# Minibinder mutations against a Nonomuraea YrhB domain-containing protein

The target is a YrhB domain-containing protein from Nonomuraea, and the sequence used may be just one of its domains.

Target sequence: MIGKEEAEQLVRAYIKEELSAVGESLVVHNAETVERPYGWFFTITTAEFVETGDPGTAYAGLGPVLVRRADSGLMEFDSMYTGEAAAEAYEAGL

The starting design is an 87-residue minibinder: SESIPEIAIRKAREEGGEELAEFVETLLELVEAYEEGDEERIEELSEKLEGLMWEYDIFWIARLRKKAEDKEGAAQLIVKMVRRKMR

Predicted starting complex, target first:
């Protein structure tokens, strides 16, 4: 079982390990995090987008990333999902 | 030297055969069509991709091509995105 802070650190590690070739500073957009009893759907975007709000700077290479509380498992969602939509899709497949 | 599009098509063929390579190639052509404002090509290529690509995917790939210094890594990210959408 993990807490939200640990889950967020796993996403930061994922960004470094899997997304470094993007060539931009990627961050967790905390305002977009969707929390459920079973985990968190984190949104990844550019630091520039968080600072400026310029749609042209947003990161759209990946959608939300679910980190599960029970096993720390990480699941990627397609770029067309919002965190809420990803949660609904995940729950429908349970 | 190979461009990001050329590397992505090669990697796609190696990892997923001609079907994946064709989708990746069509996607990269769609990015070019958007950059050129070629509305007829945009419509045609979007149909071939069966609505799997969102406008923001196109914008992101265009930006990645311009900014990425790690061409191999960037190409791999494009391939992974297309594979995810095709699942």
């Amino acid at each position: 079982m993990i807490g939200k802070e640990e889950a967020e650190q796993l996403v930061r590690a994922y960004i470094k390990e899997e997304l470094s070739a993007v060539g931009e500073s990627l961050v967790v957009h905390n305002a977009e995090t969707v929390e459920r009893p079973y985990g968190w759907f984190f949104t990844i975007t550019t630091a520039e987008f968080v600072e400026t709000g310029d749609p042209g700077t947003a990161y759209a290479g990946l959608g939300p990333v679910l980190v599960r509380r029970a096993d720390s498992g990480l699941m990627e969602f397609d770029s067309m999902y919002t965190g809420e939509a990803a949660a609904e899709a995940y729950e429908a497949g349970l | 030297s190979e461009s990001i599009p050329e590397i992505a098509i090669r990697k796609a063929r190696e990892e997923g055969g001609e079907e994946l390579a064709e989708f990746v190639e069509t996607l990269l052509e769609l990015v070019e069509a958007y950059e050129e404002g070629d509305e007829e090509r945009i419509e045609e290529l979007s149909e071939k991709l069966e609505g799997l690509m969102w406008e923001y995917d196109i914008f992101w790939i265009a930006r990645l091509r311009k900014k990425a210094e790690d061409k191999e890594g960037a190409a791999q990210l494009i391939v992974k995105m297309v594979r995810r959408k095709m699942r």

The target site includes a helix and loop at E18–E24, a short helix and loop at G56–L62, and a strand and loop at E76–M80. All structures and binding effects here are evaluated in silico, with nothing measured. Mutations are always in the binder, and each variant is compared with the parent, the best design so far.

## D57E and I58V

In binder helix 4, D57 hydrogen-bonds to target S79, while I58 has no steady contact. For this variant, the interface is predicted to bind about as well as before, and the parent stays.

E57 keeps the hydrogen bond and V58 remains off the interface, as might suit such conservative changes. Binder W54 loses target M80, and binder K85 its bond to S79, at no evident net cost.

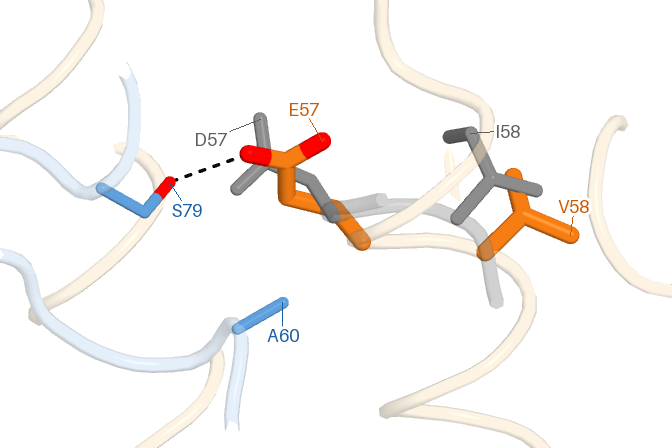
D57E and I58V near target A60 and S79, with old side chains gray, new ones orange and target residues blue. Here and below, any dashes link polar atoms that lie close in one sampled model; only those that persist from model to model count as bonds in the text.

## Y56W, K67H and K85Y

In helix 4, Y56 grazes target A60 and K67 forms a salt bridge with target E24. K85, in helix 5, pairs with target D78 and hydrogen-bonds to S79. Carrying these mutations, the binder is predicted to bind far worse than the parent.

The complex cannot be modelled reliably. Removing positive charge from opposite two acidic residues may be responsible, as may the added bulk.

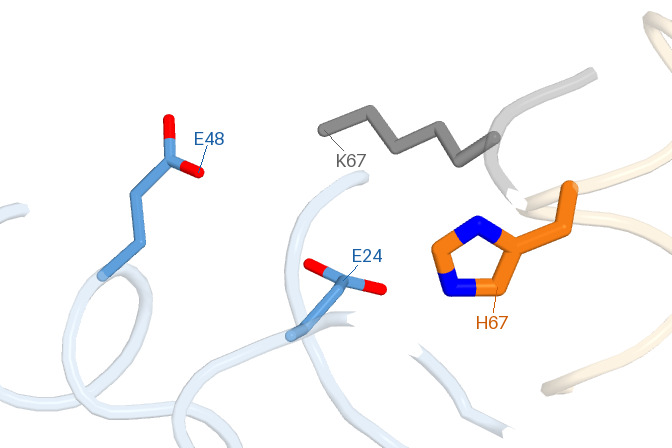
K67H, overlaid on the parent's pose, with target E24 and E48.

## L52K and D57E

Loop residue L52 brushes target M80, and D57 hydrogen-bonds to target S79. Following these mutations, the target is expected to be bound better, and this variant becomes the parent.

K52 makes no steady contact. The longer E57 keeps the hydrogen bond and also packs against S79, although it comes near the like charge of target D78. That packing may help, but D57E gave no gain alongside I58V, so neither mutation can take sole credit.

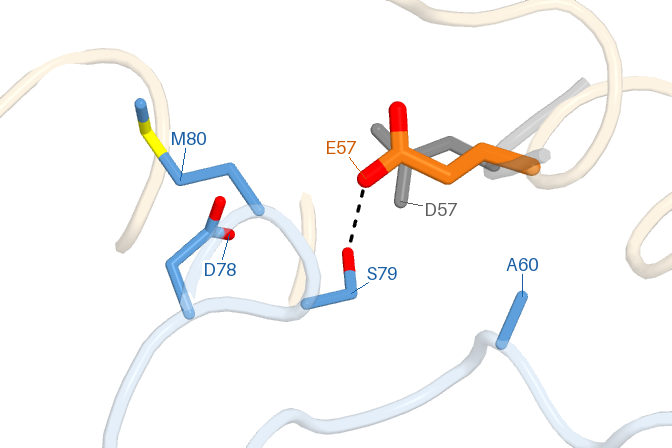
D57E with target A60, D78, S79 and M80.

## D70S and K80T

Loop residue D70 rests on target A21, and K80 in helix 5 now pairs with target E76. When both are replaced, the predicted complex is far weaker.

No dependable pose emerges. Threonine is short, uncharged and less favorable in helices, so K80T is a plausible cause, though it is not tested alone.

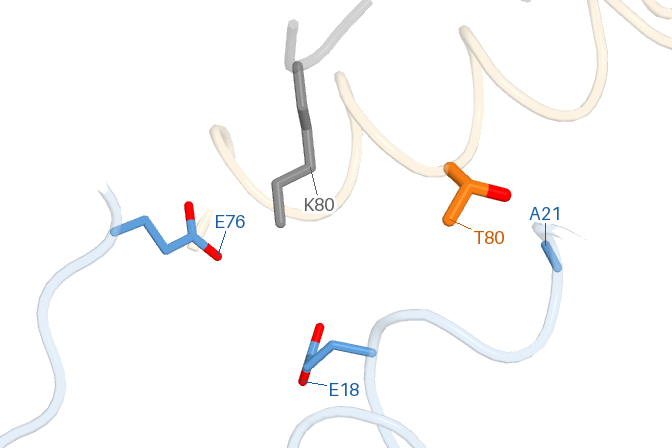
K80T, overlaid on the parent's pose, with target E18, A21 and E76.

## G73K and K85Q

G73 in helix 5 only skims target A21, while K85 packs and pairs with target D78. For this variant, the modelled interface binds far worse.

K73 lies against target E18 and A21 and hydrogen-bonds to the E18 backbone. Q85 bonds to target S79 but leaves D78. Binder F59 gains target P55 and G56, and binder W54 loses M80. Perhaps a long side chain at 73 shifts the binder's seating; the extra contacts do not translate into a better prediction.

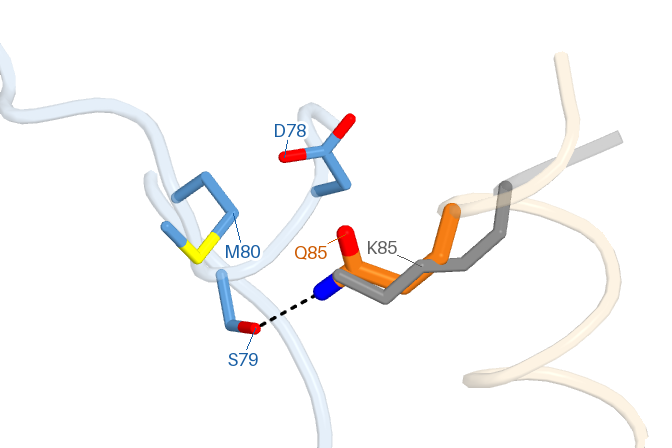
K85Q with target D78, S79 and M80.

## E57H and K85L

E57 packs against and hydrogen-bonds to target S79, close to D78, which pairs with binder K85. Carrying both mutations, the binder is predicted to bind much like the parent, which is retained.

H57 keeps the S79 bond and touches target A60, while L85 lies against target D78 and M80. The salt bridges from binder positions 80 and 85 disappear. New packing and relief of charge repulsion may compensate, so neither bridge looks indispensable.

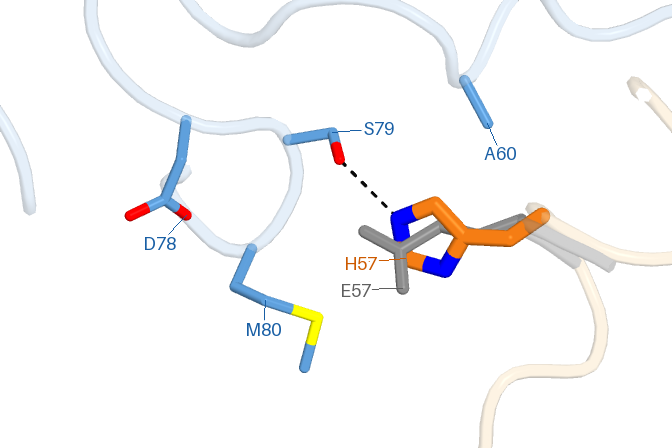
E57H with target A60, D78, S79 and M80.

## E57D and R84Q

E57 contacts target S79. R84 in helix 5 pairs with target E76, hydrogen-bonds to the G61 backbone and packs against L62 and D78. Following these mutations, the target is expected to be bound far worse.

D57 still bonds to S79, but Q84 manages only a hydrogen bond to E76. Glutamine lacks arginine's charge and reach, which probably matters, though returning to aspartate at 57 may contribute.

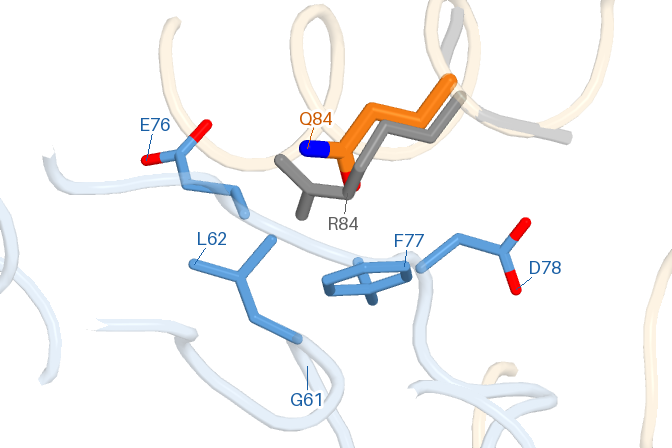
R84Q with target G61, L62, E76, F77 and D78.

## E57F, R63W and R84G

R63 in helix 4 pairs with target E24, packs against T57 and hydrogen-bonds to the backbone of G56, T57 and A58. Binder E57 and R84 hold target S79 and the area around E76. When these mutations are introduced, the computed complex is far weaker.

Its arrangement is uncertain. Tryptophan cannot reproduce arginine's fan of hydrogen bonds, phenylalanine's side chain offers none, and glycine may loosen helix 5.

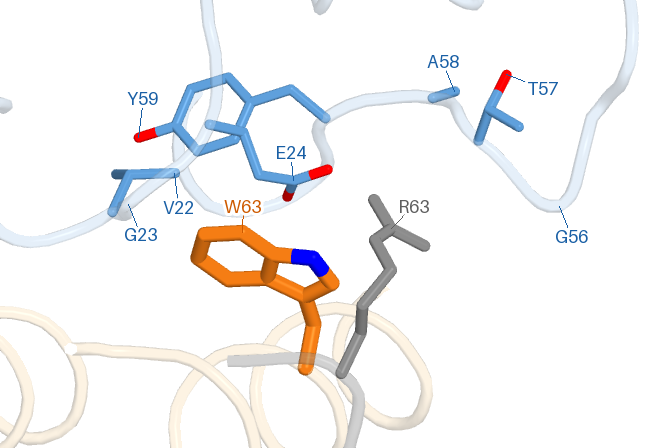
R63W, overlaid on the parent's pose, with target V22–E24 and G56–Y59.

## D70V and R84K

D70 touches target A21, and R84 links target G61, L62, E76 and D78. For this variant, the interface is predicted to bind far worse.

The binder finds no convincing placement. Lysine preserves the charge, hinting that arginine's broad guanidinium group matters, but valine could instead disturb the loop at 70.

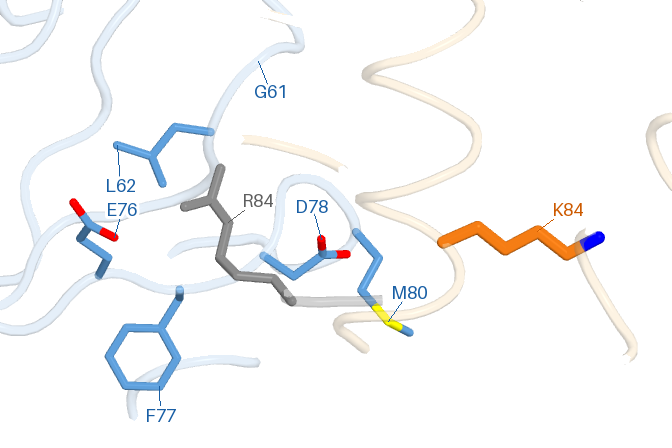
R84K, overlaid on the parent's pose, with target G61, L62, E76–D78 and M80.

## E57H, R63V and R84F

E57, R63 and R84 make polar contacts with target S79, E24 and E76, respectively. Carrying these mutations, the binder is expected to bind far worse than the parent.

No pose can be trusted. H57 was tolerated alongside L85, so the likelier problem is placing hydrophobic side chains where arginines met acids and backbone carbonyls.

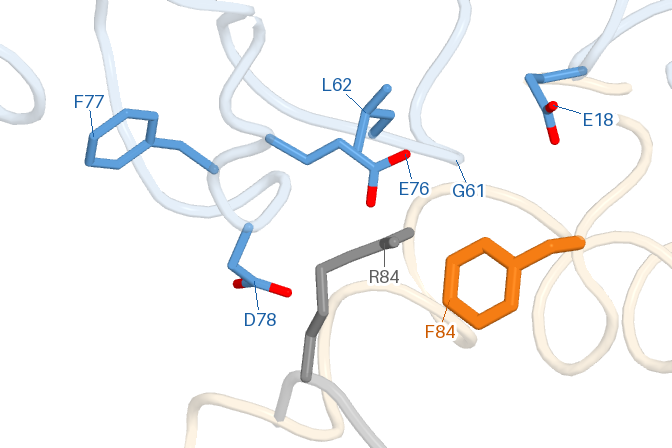
R84F, overlaid on the parent's pose, with target E18, G61, L62 and E76–D78.

## R63A, K67Q and L77I

R63 and K67 both pair with target E24, while L77 in helix 5 lies against target A21 and V22. Following these mutations, predicted binding to the target is far worse.

The docking is unresolved. E24 loses both positive partners, a likely penalty, and branched isoleucine may also fit the helix less well.

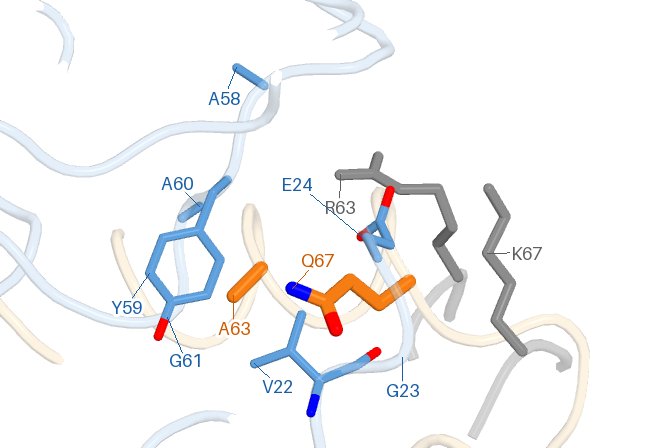
R63A and K67Q, overlaid on the parent's pose, with target V22–E24 and A58–G61.

## R63V and L77Y

R63 binds target E24 and the G56–A58 backbone, and L77 covers target A21 and V22. When both are changed, the modelled complex is far weaker.

No reliable structure results. Valine cannot replace the polar network even with K67 present, and tyrosine may crowd the target helix.

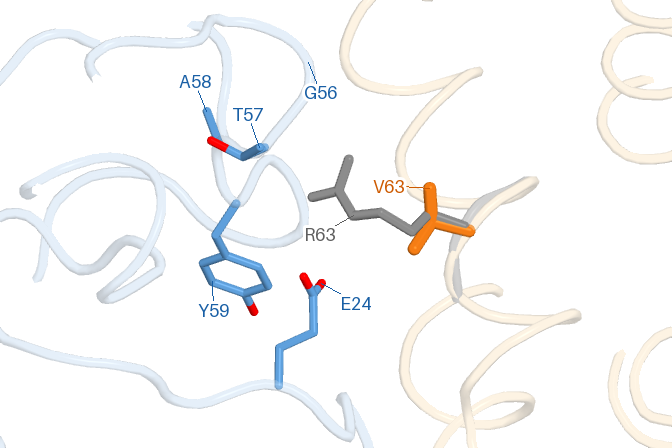
R63V, overlaid on the parent's pose, with target E24 and G56–Y59.

## E15R and W54L

E15 in helix 1 has no steady target contact, while loop residue W54 packs against target M80. For this variant, the computed interface binds far worse.

The binder's position is unclear. Leucine may cover methionine less well than tryptophan does, but this contact also vanished harmlessly with D57E and I58V, so contacts alone do not explain the result.

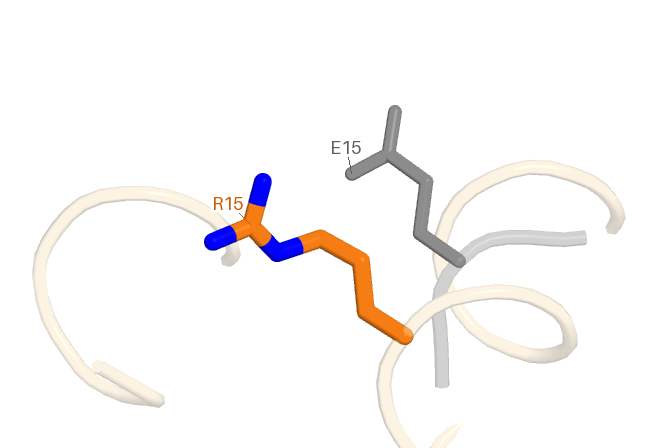
E15R, overlaid on the parent's pose, with no target residue near enough to draw.

## Y56T and D70I

Y56 packs against target A60 and hydrogen-bonds to the S79 backbone, while D70 touches target A21. Carrying these mutations, the binder is predicted to bind far worse than the parent.

No credible pose is found. Threonine may be too short to span A60 and S79, and isoleucine, like valine, may suit the loop at 70 poorly.

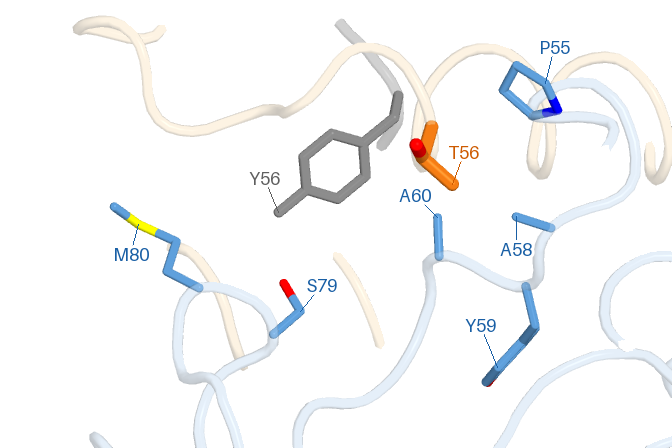
Y56T with target P55, A58–A60, S79 and M80.

## Y56R, I61L and D70S

Y56 spans target A60 and S79, I61 in helix 4 has no steady contact, and D70 rests on target A21. Following these mutations, the target is expected to be bound better, and this variant becomes the parent.

R56 keeps both of tyrosine's contacts, and L61 stays off the interface. S70 only grazes A21, but binder E69 now packs against target A21 and G23 and forms a backbone-to-backbone hydrogen bond with A21. Binder L77 loosens its hold on A21 and V22.

The loop may settle better, and arginine may suit the acidic target, though the effects are inseparable. Serine's acceptance here also points toward K80T in the earlier D70S variant.

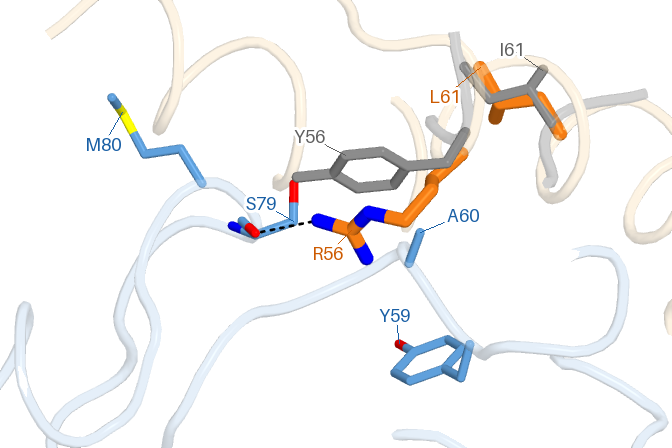
Y56R and I61L with target Y59, A60, S79 and M80.

## A68N and L77F

Loop residue A68 lightly touches target A21 and V22, as does L77, which also skims E18 and L19. When these mutations are introduced, the predicted complex is far weaker.

The pose is again uncertain. Both replacements are larger and may crowd the target helix, so light contact need not mean spare room.

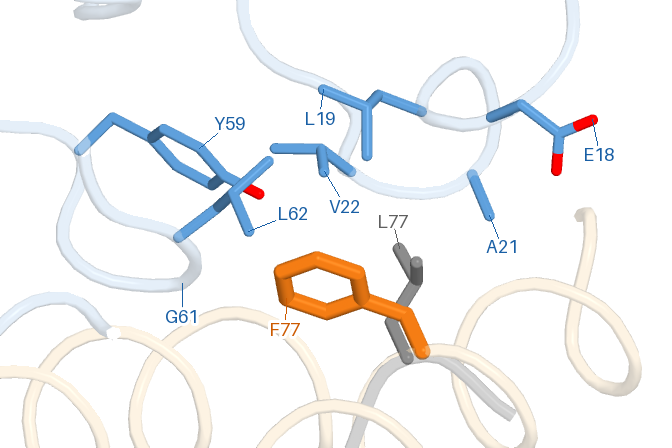
L77F, overlaid on the parent's pose, with target E18, L19, A21, V22, Y59, G61 and L62.

## The resulting design

The best design carries L52K, Y56R, D57E, I61L and D70S. It is predicted to bind far better than the start, with a confidently modelled interface.

Final sequence: SESIPEIAIRKAREEGGEELAEFVETLLELVEAYEEGDEERIEELSEKLEGKMWEREIFWLARLRKKAESKEGAAQLIVKMVRRKMR

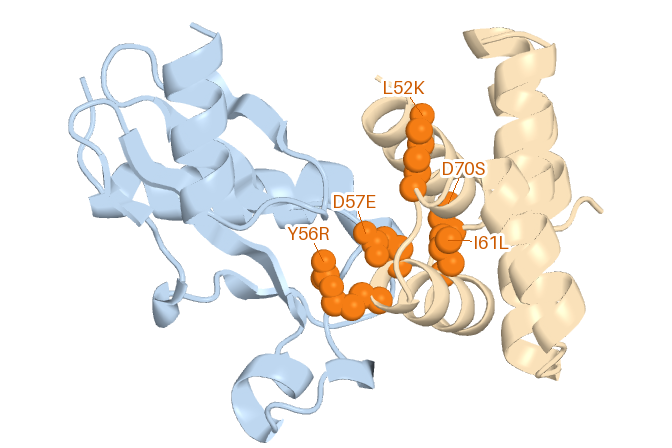
The final complex, with the target pale blue, the binder pale orange and side chains that differ from the start as orange spheres.

## What the target wants

The predictions favor arginine at binder positions 63 and 84, each joining a target glutamate (E24 or E76) to nearby backbone. Every variant replacing either fares far worse, though always with other mutations present. Binder K67, K80 and K85 add salt bridges, and leucine at 85 is tolerated alongside H57.

Between the charges, binder W60 covers target Y59–G61, and binder L64 and M81 meet target V22 and G61; none of these is varied. Binder W54 against target M80 seems worth keeping. Target A60 and S79 appear to suit a long hydrogen-bonding side chain at binder position 56 and a polar one, such as glutamate or histidine, at 57.

Near target A21, the predictions favor a small polar residue at binder position 70, with E69 making backbone contact. They argue against branched hydrophobic residues at 70, added bulk at 68, 73 or 77, and stripping positive charge from opposite the target's glutamates.